# Reading an antibody interface on a DUF5348 protein

An asparagine sits in a loop of the target, with antibody tyrosines gathered around it. The target is a DUF5348 domain-containing protein from Paenibacillaceae, and the binder is an antibody Fv. Every structure and outcome here is a computed prediction, with no experiment behind it.

Target sequence: MLLLKLLSEPAHFKQAYEERWLIAVYKDSCLVEDGYPIEMFNSNTVKIAGTYYFVEECKFEGRLVIRQTSHSTIAQKTLA

Starting design: VH: QITLKESGPTLVKPTQTLTLTCTVSGFSLTSYYIHWIRQPPGKALEWLGVIQLSGKTHYNAAFMSRLTITKDNSKNQVVLTMNNMDPVDTATYYCARDQAPPPDIYYWGQGTLVTVSS VL: DIQMTQSPSSLSASVGDRVTITCKASQDIQGNLAWYQQKPGKAPKLLIYDASDRATGVPDRFSGSGYGTDFTFTISSLQPEDIATYFCQQYYSYPYTFGQGTKLEIK

Folding the sequences together gives this model.
């Protein structure tokens, strides 16, 4: 099962952080980051793969692949 | 060279409005947030608020009813207005900018002491 | 609001001593913590950001550690010029909040 969500409020970033969602970052409609989880976030910025992105300047799309097989749930990177 | 400098009155009477101007140099206000922080003599720092890239503001709820932050990107100025001053508002007022990145506050003005007394 | 509880409130140590100051956040702030040095009459100076990263030009004797709620700031070998007040600050969420400070003195 694939979950896709635009992250636009603090609760969205908290969920994506805690559940290890993979993040696509867009700045000026250009994809500038894709395929890594949130490392750290605050009111102003989201840190992904060592890079800070301003919440005010960027759009963030989170994705989580949940695979219910045998004894595991796997978060999986989706294509950009 | 990145600088911030606070200017305005150093003495204000109770009930009057304080207006402080932060003049910045070496960076654009379209690219960085500006924070206002104060420190009463001998006490901890208090964050007052921030003005973000678009001009959107966030204020500390304790000051929200009497605090306004505005900016003019072309003049490199950020203005703090605080209404209904009281002697407990006596403090050194700082404007400051983050490092961007990271988002921590790094560049501080020298501060201006504002005394509120009759 | 996130409360920042700093200890001790004052500390006296000798040149060459290892100095440790702690800061506790009232909720998880991840690594969104800075440490500042402030000398009388001066603006604060950033020493450590993101809990453990030294700001540019800060000597190696200053370090920070921690993640979540419990944070530690260390001066590995105290120098005479390190006399100041030190405080932590969280930037996880507005309003930004500061510890009350630790006044460091030389014996």
């Amino acid at each position: 099962m694939l979950l896709l969500k635009l992250l636009s409020e603090p609760a969205h970033f908290k969920q994506a952080y805690e559940e290890r969602w993979l993040i696509a970052v867009y700045k000026d409609s250009c994809l500038v980051e894709d395929g890594y989880p949130i490392e750290m976030f605050n009111s102003n910025t989201v840190k992904i793969a060592g890079t800070y992105y301003f919440v005010e300047e960027c759009k963030f799309e989170g994705r989580l692949v949940i695979r219910q097989t045998s004894h595991s749930t796997i978060a999986q990177k989706t294509l950009a | 060279q990145i600088t911030l400098k606070e200017s305005g009155p150093t003495l204000v009477k109770p009930t009057q409005t304080l207006t402080l101007t932060c003049t910045v140099s070496g960076f654009s206000l379209t690219s960085y947030y500006i924070h206002w922080i104060r420190q009463p003599p001998g006490k901890a720092l208090e964050w007052l608020g921030v003005i973000q890239l678009s001009g959107k503001t966030h204020y500390n709820a304790a000051f929200m009813s009497r605090l306004t932050i505005t900016k003019d990107n072309s003049k490199n100025q950020v203005v703090l207005t605080m209404n209904n001053m009281d002697p407990v508002d006596t403090a050194t007022y700082y404007c400051a900018r983050d490092q961007a990145p990271p988002p921590d506050i790094y560049y501080w003005g020298q501060g201006t002491l504002v005394t509120v007394s009759s | 609001d996130i409360q920042m509880t700093q200890s001790p409130s004052s500390l006296s140590a000798s040149v060459g001593d290892r100095v440790t100051i702690t800061c506790k956040a009232s909720q998880d702030i991840q690594g969104n913590l800075a440490w500042y040095q402030q000398k009388p009459g001066k603006a604060p100076k950033l020493l450590i950001y993101d809990a453990s990263d030294r700001a540019t030009g800060v000597p190696d004797r200053f370090s920070g550690s921690g993640y979540g709620t419990d944070f530690t700031f260390t001066i590995s070998s105290l120098q005479p010029e390190d006399i100041a007040t030190y405080f932590c600050q969280q930037y996880y969420s507005y309003p930004y909040t500061f510890g009350q400070g630790t006044k460091l003195e030389i014996k």

HC and LC mark the binder's heavy and light chain residues, and unmarked residues belong to the target. Numbering runs sequentially along each chain. The site comprises Ser43 and Asn44 in the loop, Met40, Phe41, Asn42, Tyr52 and Phe54 on strands, and Tyr17, Glu56 and Glu57 in helices. Each candidate is built from and compared with the current lead, initially the starting design.

## 1. LC Gly31 and Tyr92

What happens with phenylalanine in place of LC Gly31 in CDR-L1 and methionine in place of LC Tyr92 in CDR-L3?

Prediction: The candidate ranks worse and is dropped. The phenylalanine rests against Met40, which glycine only grazed. Methionine still meets Phe41 but keeps only part of the hydrogen bonding to Ser43. Elsewhere, LC Asp50 loses its salt bridge to Lys47, and HC Pro103 trades Thr45 and Tyr52 for Asn44. Neither mutation can be blamed alone.

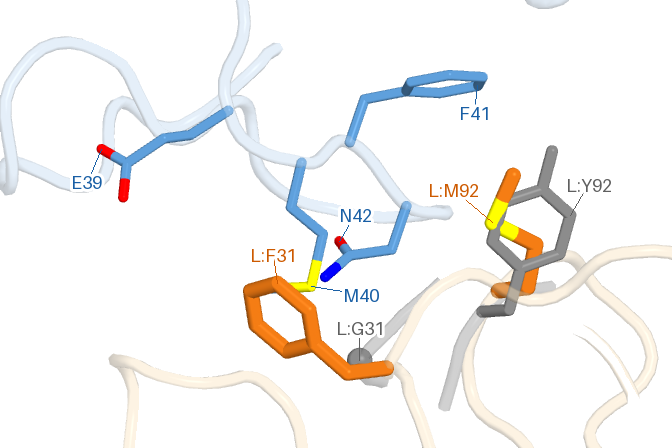
Methionine in place of LC Tyr92 and phenylalanine in place of LC Gly31, with old side chains gray, new ones orange, and target Glu39, Met40, Phe41 and Asn42 blue. Only one of the repeated predictions is pictured each time, with dashes for its possible hydrogen bonds; the description keeps to bonds found in a majority of the models.

## 2. HC His58

How does tyrosine in place of HC His58, in CDR-H2, fare?

Prediction: It ranks about level, so the current lead stays. Neither ring makes lasting contact with the target, which probably explains the indifference.

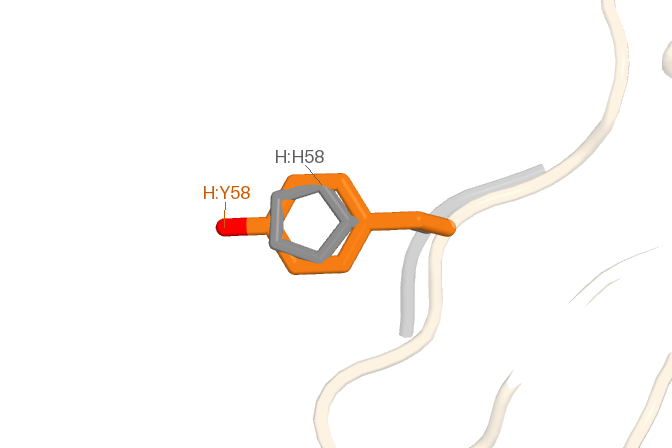
Tyrosine in place of HC His58, with no target residue near enough to draw.

## 3. HC Pro102 and Pro103

What about threonine in place of HC Pro102 and alanine in place of HC Pro103, both in CDR-H3?

Prediction: The pair scores below the current lead and is set aside. Threonine preserves the contact with Tyr52. Alanine gives up proline's packing against Thr45 and Tyr52, only brushing Asn42 and Asn44, and the salt bridge from LC Asp50 to Lys47 disappears. Proline restrains the backbone, so a looser loop may contribute.

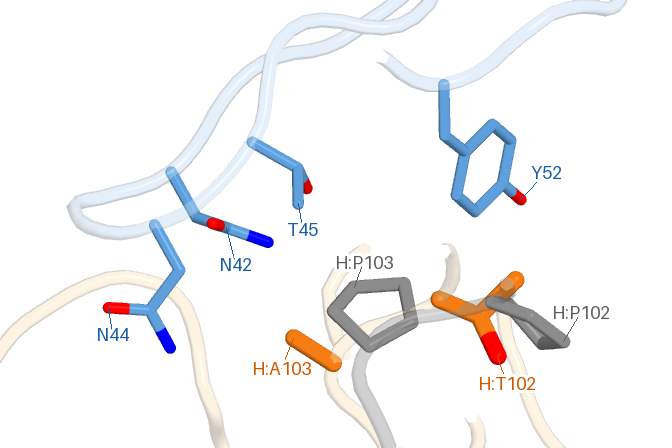
Threonine in place of HC Pro102 and alanine in place of HC Pro103, beside Asn42, Asn44, Thr45 and Tyr52.

## 4. HC Pro101 and LC Tyr92

What follows from aspartate in place of HC Pro101, in CDR-H3, and asparagine in place of LC Tyr92?

Prediction: This design ranks worse, and neither mutation is kept. Aspartate still lies against Tyr52. Asparagine retains the backbone-to-backbone bond with Ser43 but leaves Phe41 without the ring's contact. HC Asp98 gains a hydrogen bond to Asn44, while HC Pro103 leaves Thr45. Lost packing is a plausible cause, though the added charge could also matter.

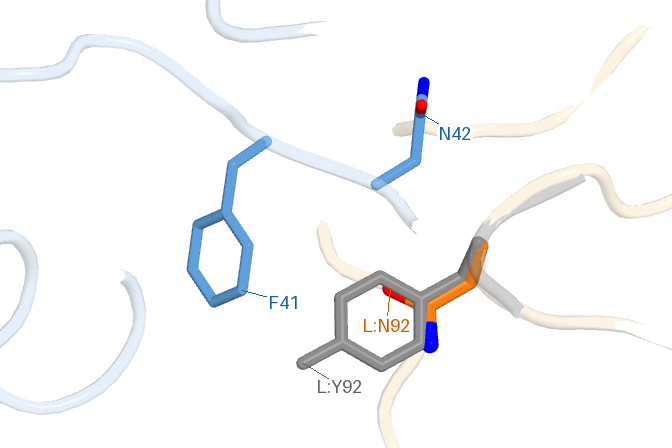
Asparagine in place of LC Tyr92, near Phe41 and Asn42.

## 5. LC Asn32 and Tyr94

Where does the design land with isoleucine in place of LC Asn32 in CDR-L1 and leucine in place of LC Tyr94 in CDR-L3?

Prediction: It scores far below the current lead and is discarded. No reliable bound arrangement emerges, so only the old contacts offer clues. LC Asn32 hydrogen-bonds to Asn42 and the Phe41 backbone, and LC Tyr94 to Asn44. Hydrocarbon side chains cannot form such bonds, which may explain the drop.

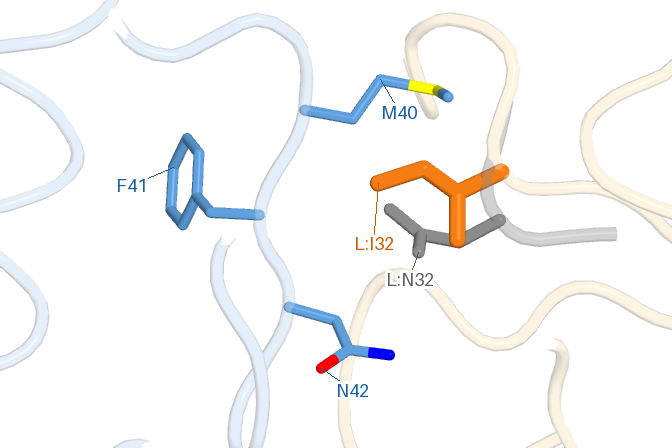
Isoleucine in place of LC Asn32, with Met40, Phe41 and Asn42.

## 6. HC Tyr33 and LC Gly31

What is the effect of arginine in place of HC Tyr33, in CDR-H1, with proline in place of LC Gly31?

Prediction: The candidate ranks far worse and goes no further. Its complex cannot be modelled with confidence. The original tyrosine lies against Asn44 and Phe54 and hydrogen-bonds to Glu56, a fit that flexible arginine may not reproduce. Proline could also distort CDR-L1 near Met40.

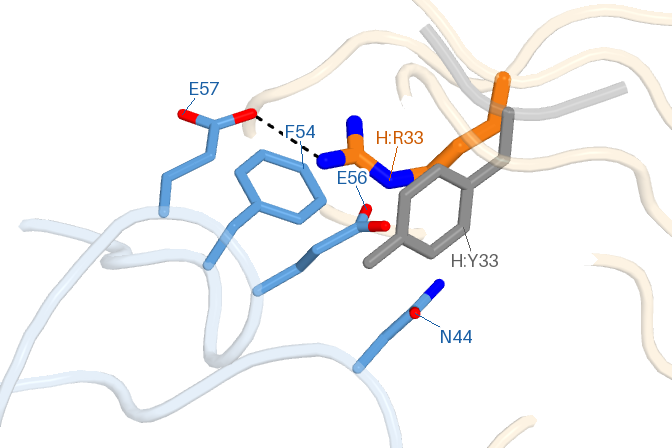
Arginine in place of HC Tyr33, with Asn44, Phe54, Glu56 and Glu57.

## 7. HC Asp98

How does asparagine in place of HC Asp98, in CDR-H3, compare?

Prediction: It ranks better and becomes the current lead. Both side chains merely skim Phe54, so the contacts do not explain the gain. Shedding a negative charge while keeping the shape might suit a site bearing Glu56 and Glu57.

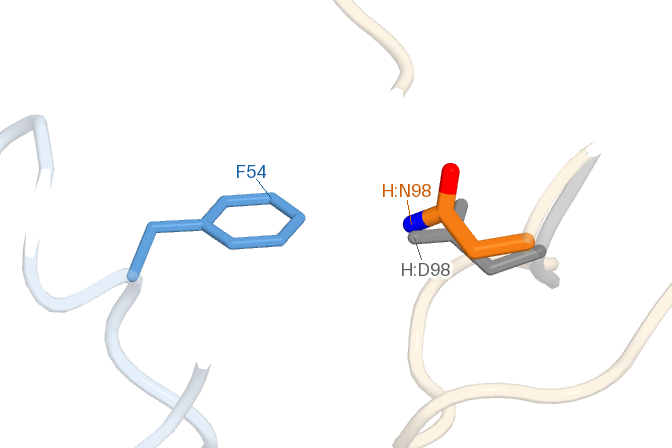
Asparagine in place of HC Asp98, beside Phe54.

## 8. HC Leu53 and LC Gly31

What comes of aspartate in place of HC Leu53, in CDR-H2, and arginine in place of LC Gly31?

Prediction: The ranking is about unchanged, and the current lead stands. Arginine lies against Met40 and forms a salt bridge with Glu39, but approaches the similarly charged Lys47. Aspartate gives up leucine's contacts with Glu56 and Glu57 and puts negative charge near the latter. HC Lys56 gains a salt bridge to Glu56, while hydrogen bonds from HC Ser54 to Glu56 and HC Gln52 to Asn44 vanish. Gains and losses may cancel.

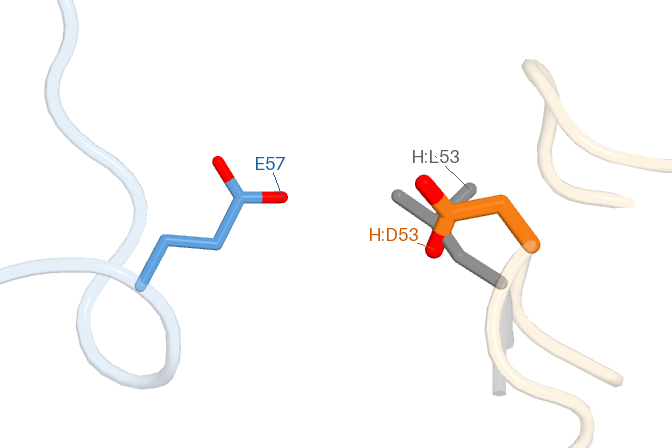
Aspartate in place of HC Leu53 near Glu57, with the old binder overlaid on the new pose.

## 9. HC Pro102

What does asparagine in place of HC Pro102 do?

Prediction: It scores alongside the current lead and is not adopted. In that design proline only grazes Tyr52, whereas asparagine settles against it. This tolerance hints that candidate 3 suffered more from losing HC Pro103, though that mutation is never tested alone.

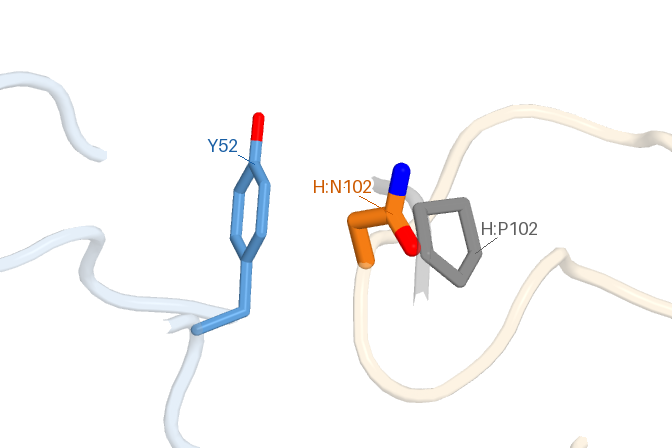
Asparagine in place of HC Pro102, beside Tyr52.

## 10. LC Tyr92

How does the design respond to histidine in place of LC Tyr92?

Prediction: It ranks about the same, so tyrosine stays. Histidine preserves the Phe41 packing and Ser43 bonds. New hydrogen bonds, from histidine to the Phe41 backbone and from the LC Tyr91 backbone to Asn42, bring no evident benefit. A different aromatic ring seems to serve equally well.

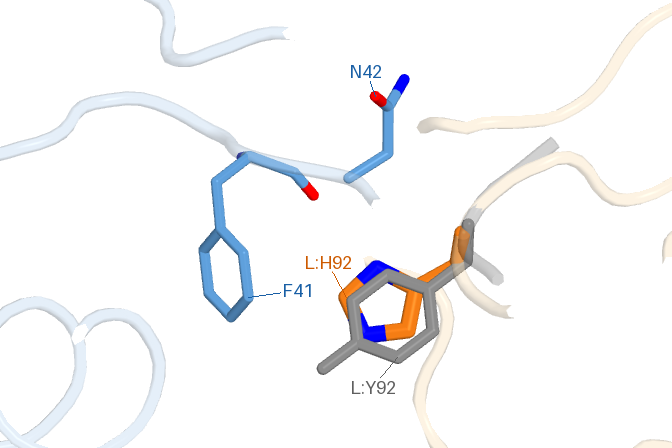
Histidine in place of LC Tyr92, with Phe41 and Asn42.

## 11. HC Gln52

Where does leucine in place of HC Gln52, in CDR-H2, leave the design?

Prediction: It scores roughly even with the current lead, which is retained. Glutamine's hydrogen bond to Asn44 gives way to packing against Glu56, a contact that neighbouring HC Leu53 loses. That hydrogen bond appears replaceable.

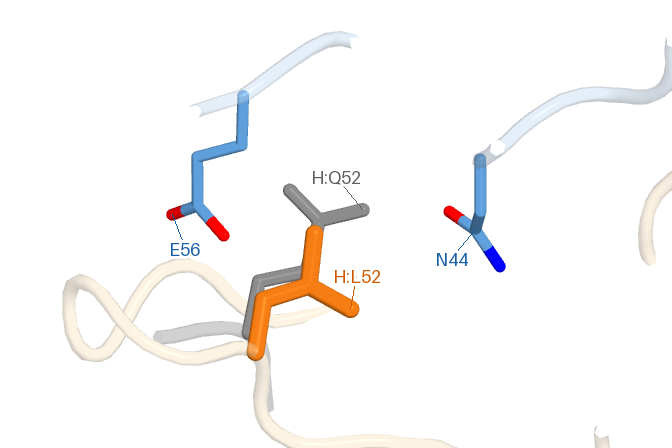
Leucine in place of HC Gln52, near Asn44 and Glu56.

## 12. LC Tyr92 and Tyr94

What happens with alanine in place of LC Tyr92 and isoleucine in place of LC Tyr94?

Prediction: Together they rank far worse, and both tyrosines stay. Alanine loses the Phe41 packing and the backbone bonds to Ser43. Isoleucine scarcely reaches Ser43 and offers no hydroxyl to Asn44. LC Asn32 also stops packing against Asn42, although the LC Tyr91 backbone gains a bond there. The rings probably help seat CDR-L3 on the target loop, but their separate shares are unknown.

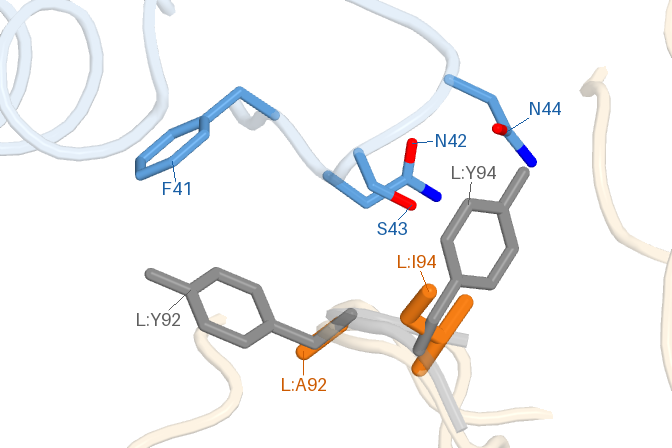
Alanine in place of LC Tyr92 and isoleucine in place of LC Tyr94, with Phe41, Asn42, Ser43 and Asn44.

## 13. LC Ser93

What about lysine in place of LC Ser93, between those tyrosines?

Prediction: The ranking holds steady, and serine remains. Either residue makes only glancing contact with Ser43, so the added length and charge seem to find no partner.

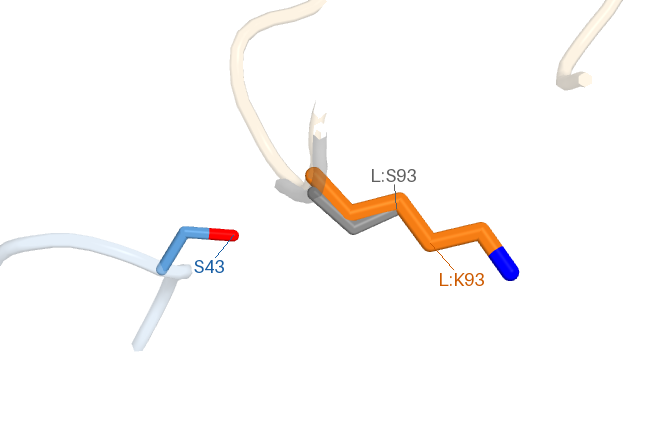
Lysine in place of LC Ser93, beside Ser43.

## 14. HC Leu53 and LC Tyr92

How do lysine in place of HC Leu53 and phenylalanine in place of LC Tyr92 fare?

Prediction: They score on a par with the current lead and are not carried forward. Lysine exchanges leucine's Glu56 contacts for packing against Phe54 and a salt bridge to Glu57. Phenylalanine reproduces tyrosine's contacts, suggesting that the ring matters more here than the hydroxyl.

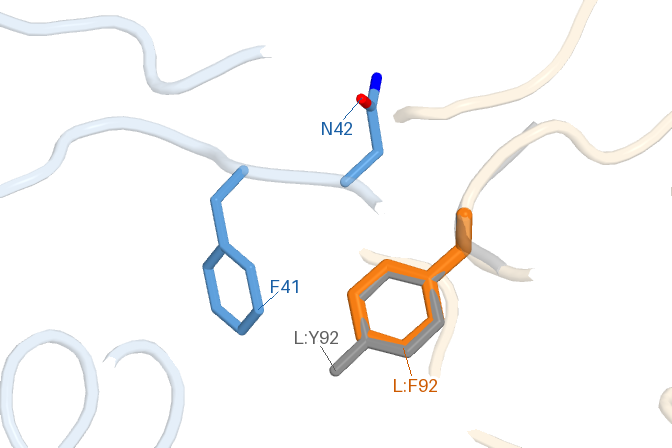
Phenylalanine in place of LC Tyr92, with Phe41 and Asn42.

## 15. HC Gln52 and LC Gln30

What results from lysine in place of HC Gln52 and, in CDR-L1, leucine in place of LC Gln30?

Prediction: This candidate scores above the current lead and replaces it. Leucine keeps glutamine's packing against Tyr17, Met40 and Phe41 without its bond to the Phe41 backbone. Lysine loses the bond to Asn44 and only brushes that residue and Glu56, while LC Tyr92 sheds part of its bonding to Ser43. A nonpolar side chain may better suit the greasy patch around Met40, but neither mutation can take sole credit.

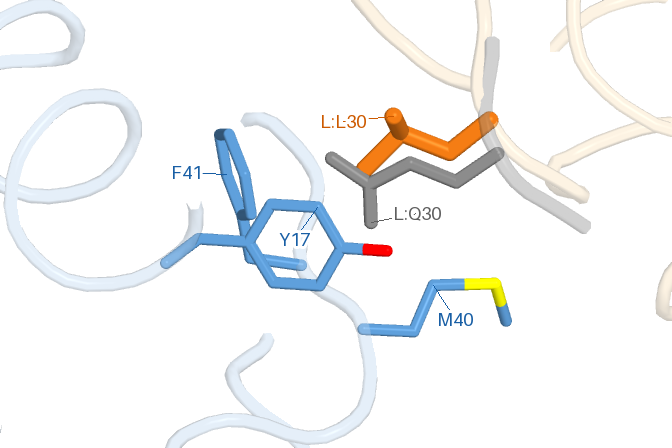
Leucine in place of LC Gln30, with Tyr17, Met40 and Phe41.

## The resulting design

Candidate 15 is the best overall. It carries lysine in place of HC Gln52, asparagine in place of HC Asp98 and leucine in place of LC Gln30. It ranks far better than the start, and its interface is predicted with moderate confidence.

Final design: VH: QITLKESGPTLVKPTQTLTLTCTVSGFSLTSYYIHWIRQPPGKALEWLGVIKLSGKTHYNAAFMSRLTITKDNSKNQVVLTMNNMDPVDTATYYCARNQAPPPDIYYWGQGTLVTVSS VL: DIQMTQSPSSLSASVGDRVTITCKASQDILGNLAWYQQKPGKAPKLLIYDASDRATGVPDRFSGSGYGTDFTFTISSLQPEDIATYFCQQYYSYPYTFGQGTKLEIK

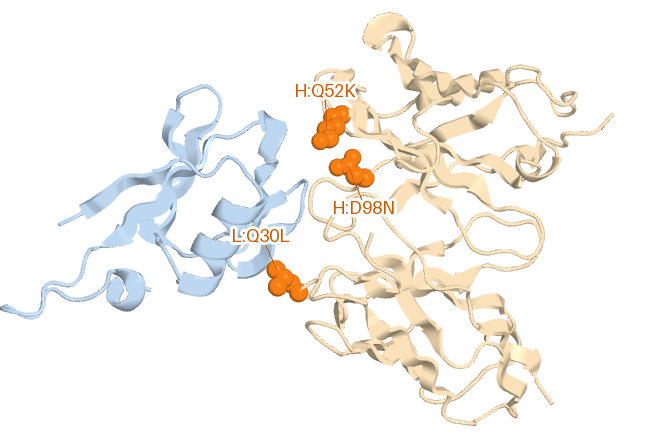
The whole final complex, with the target pale blue, the binder pale orange and the mutated side chains as orange spheres.

## What this target wants

The predictions favor tyrosines around Asn44. LC Tyr94 and LC Tyr96 hydrogen-bond to it, and HC Tyr33 spans Asn44, Phe54 and Glu56. Along Met40 to Ser43, they favor the small amide of LC Asn32 and an aromatic ring at LC position 92, where tyrosine, histidine and phenylalanine all appear acceptable.

Neutral asparagine is preferred to aspartate at HC position 98. Leucine at LC position 30, facing Tyr17, Met40 and Phe41, is favored at least alongside HC Lys52. To complete the modelled interface, HC Pro101, HC Pro102 and LC Asp50 meet Tyr52, LC Tyr67 bonds to Tyr17, and HC Leu53 and HC Ser54 engage the acidic helix.

The paired mutations argue against removing the CDR-L3 rings, making LC Asn32 and LC Tyr94 aliphatic, replacing HC Pro102 and HC Pro103 together, or combining arginine at HC position 33 with proline at LC position 31. An extra salt bridge or hydrogen bond is not, by itself, a reason to expect tighter binding.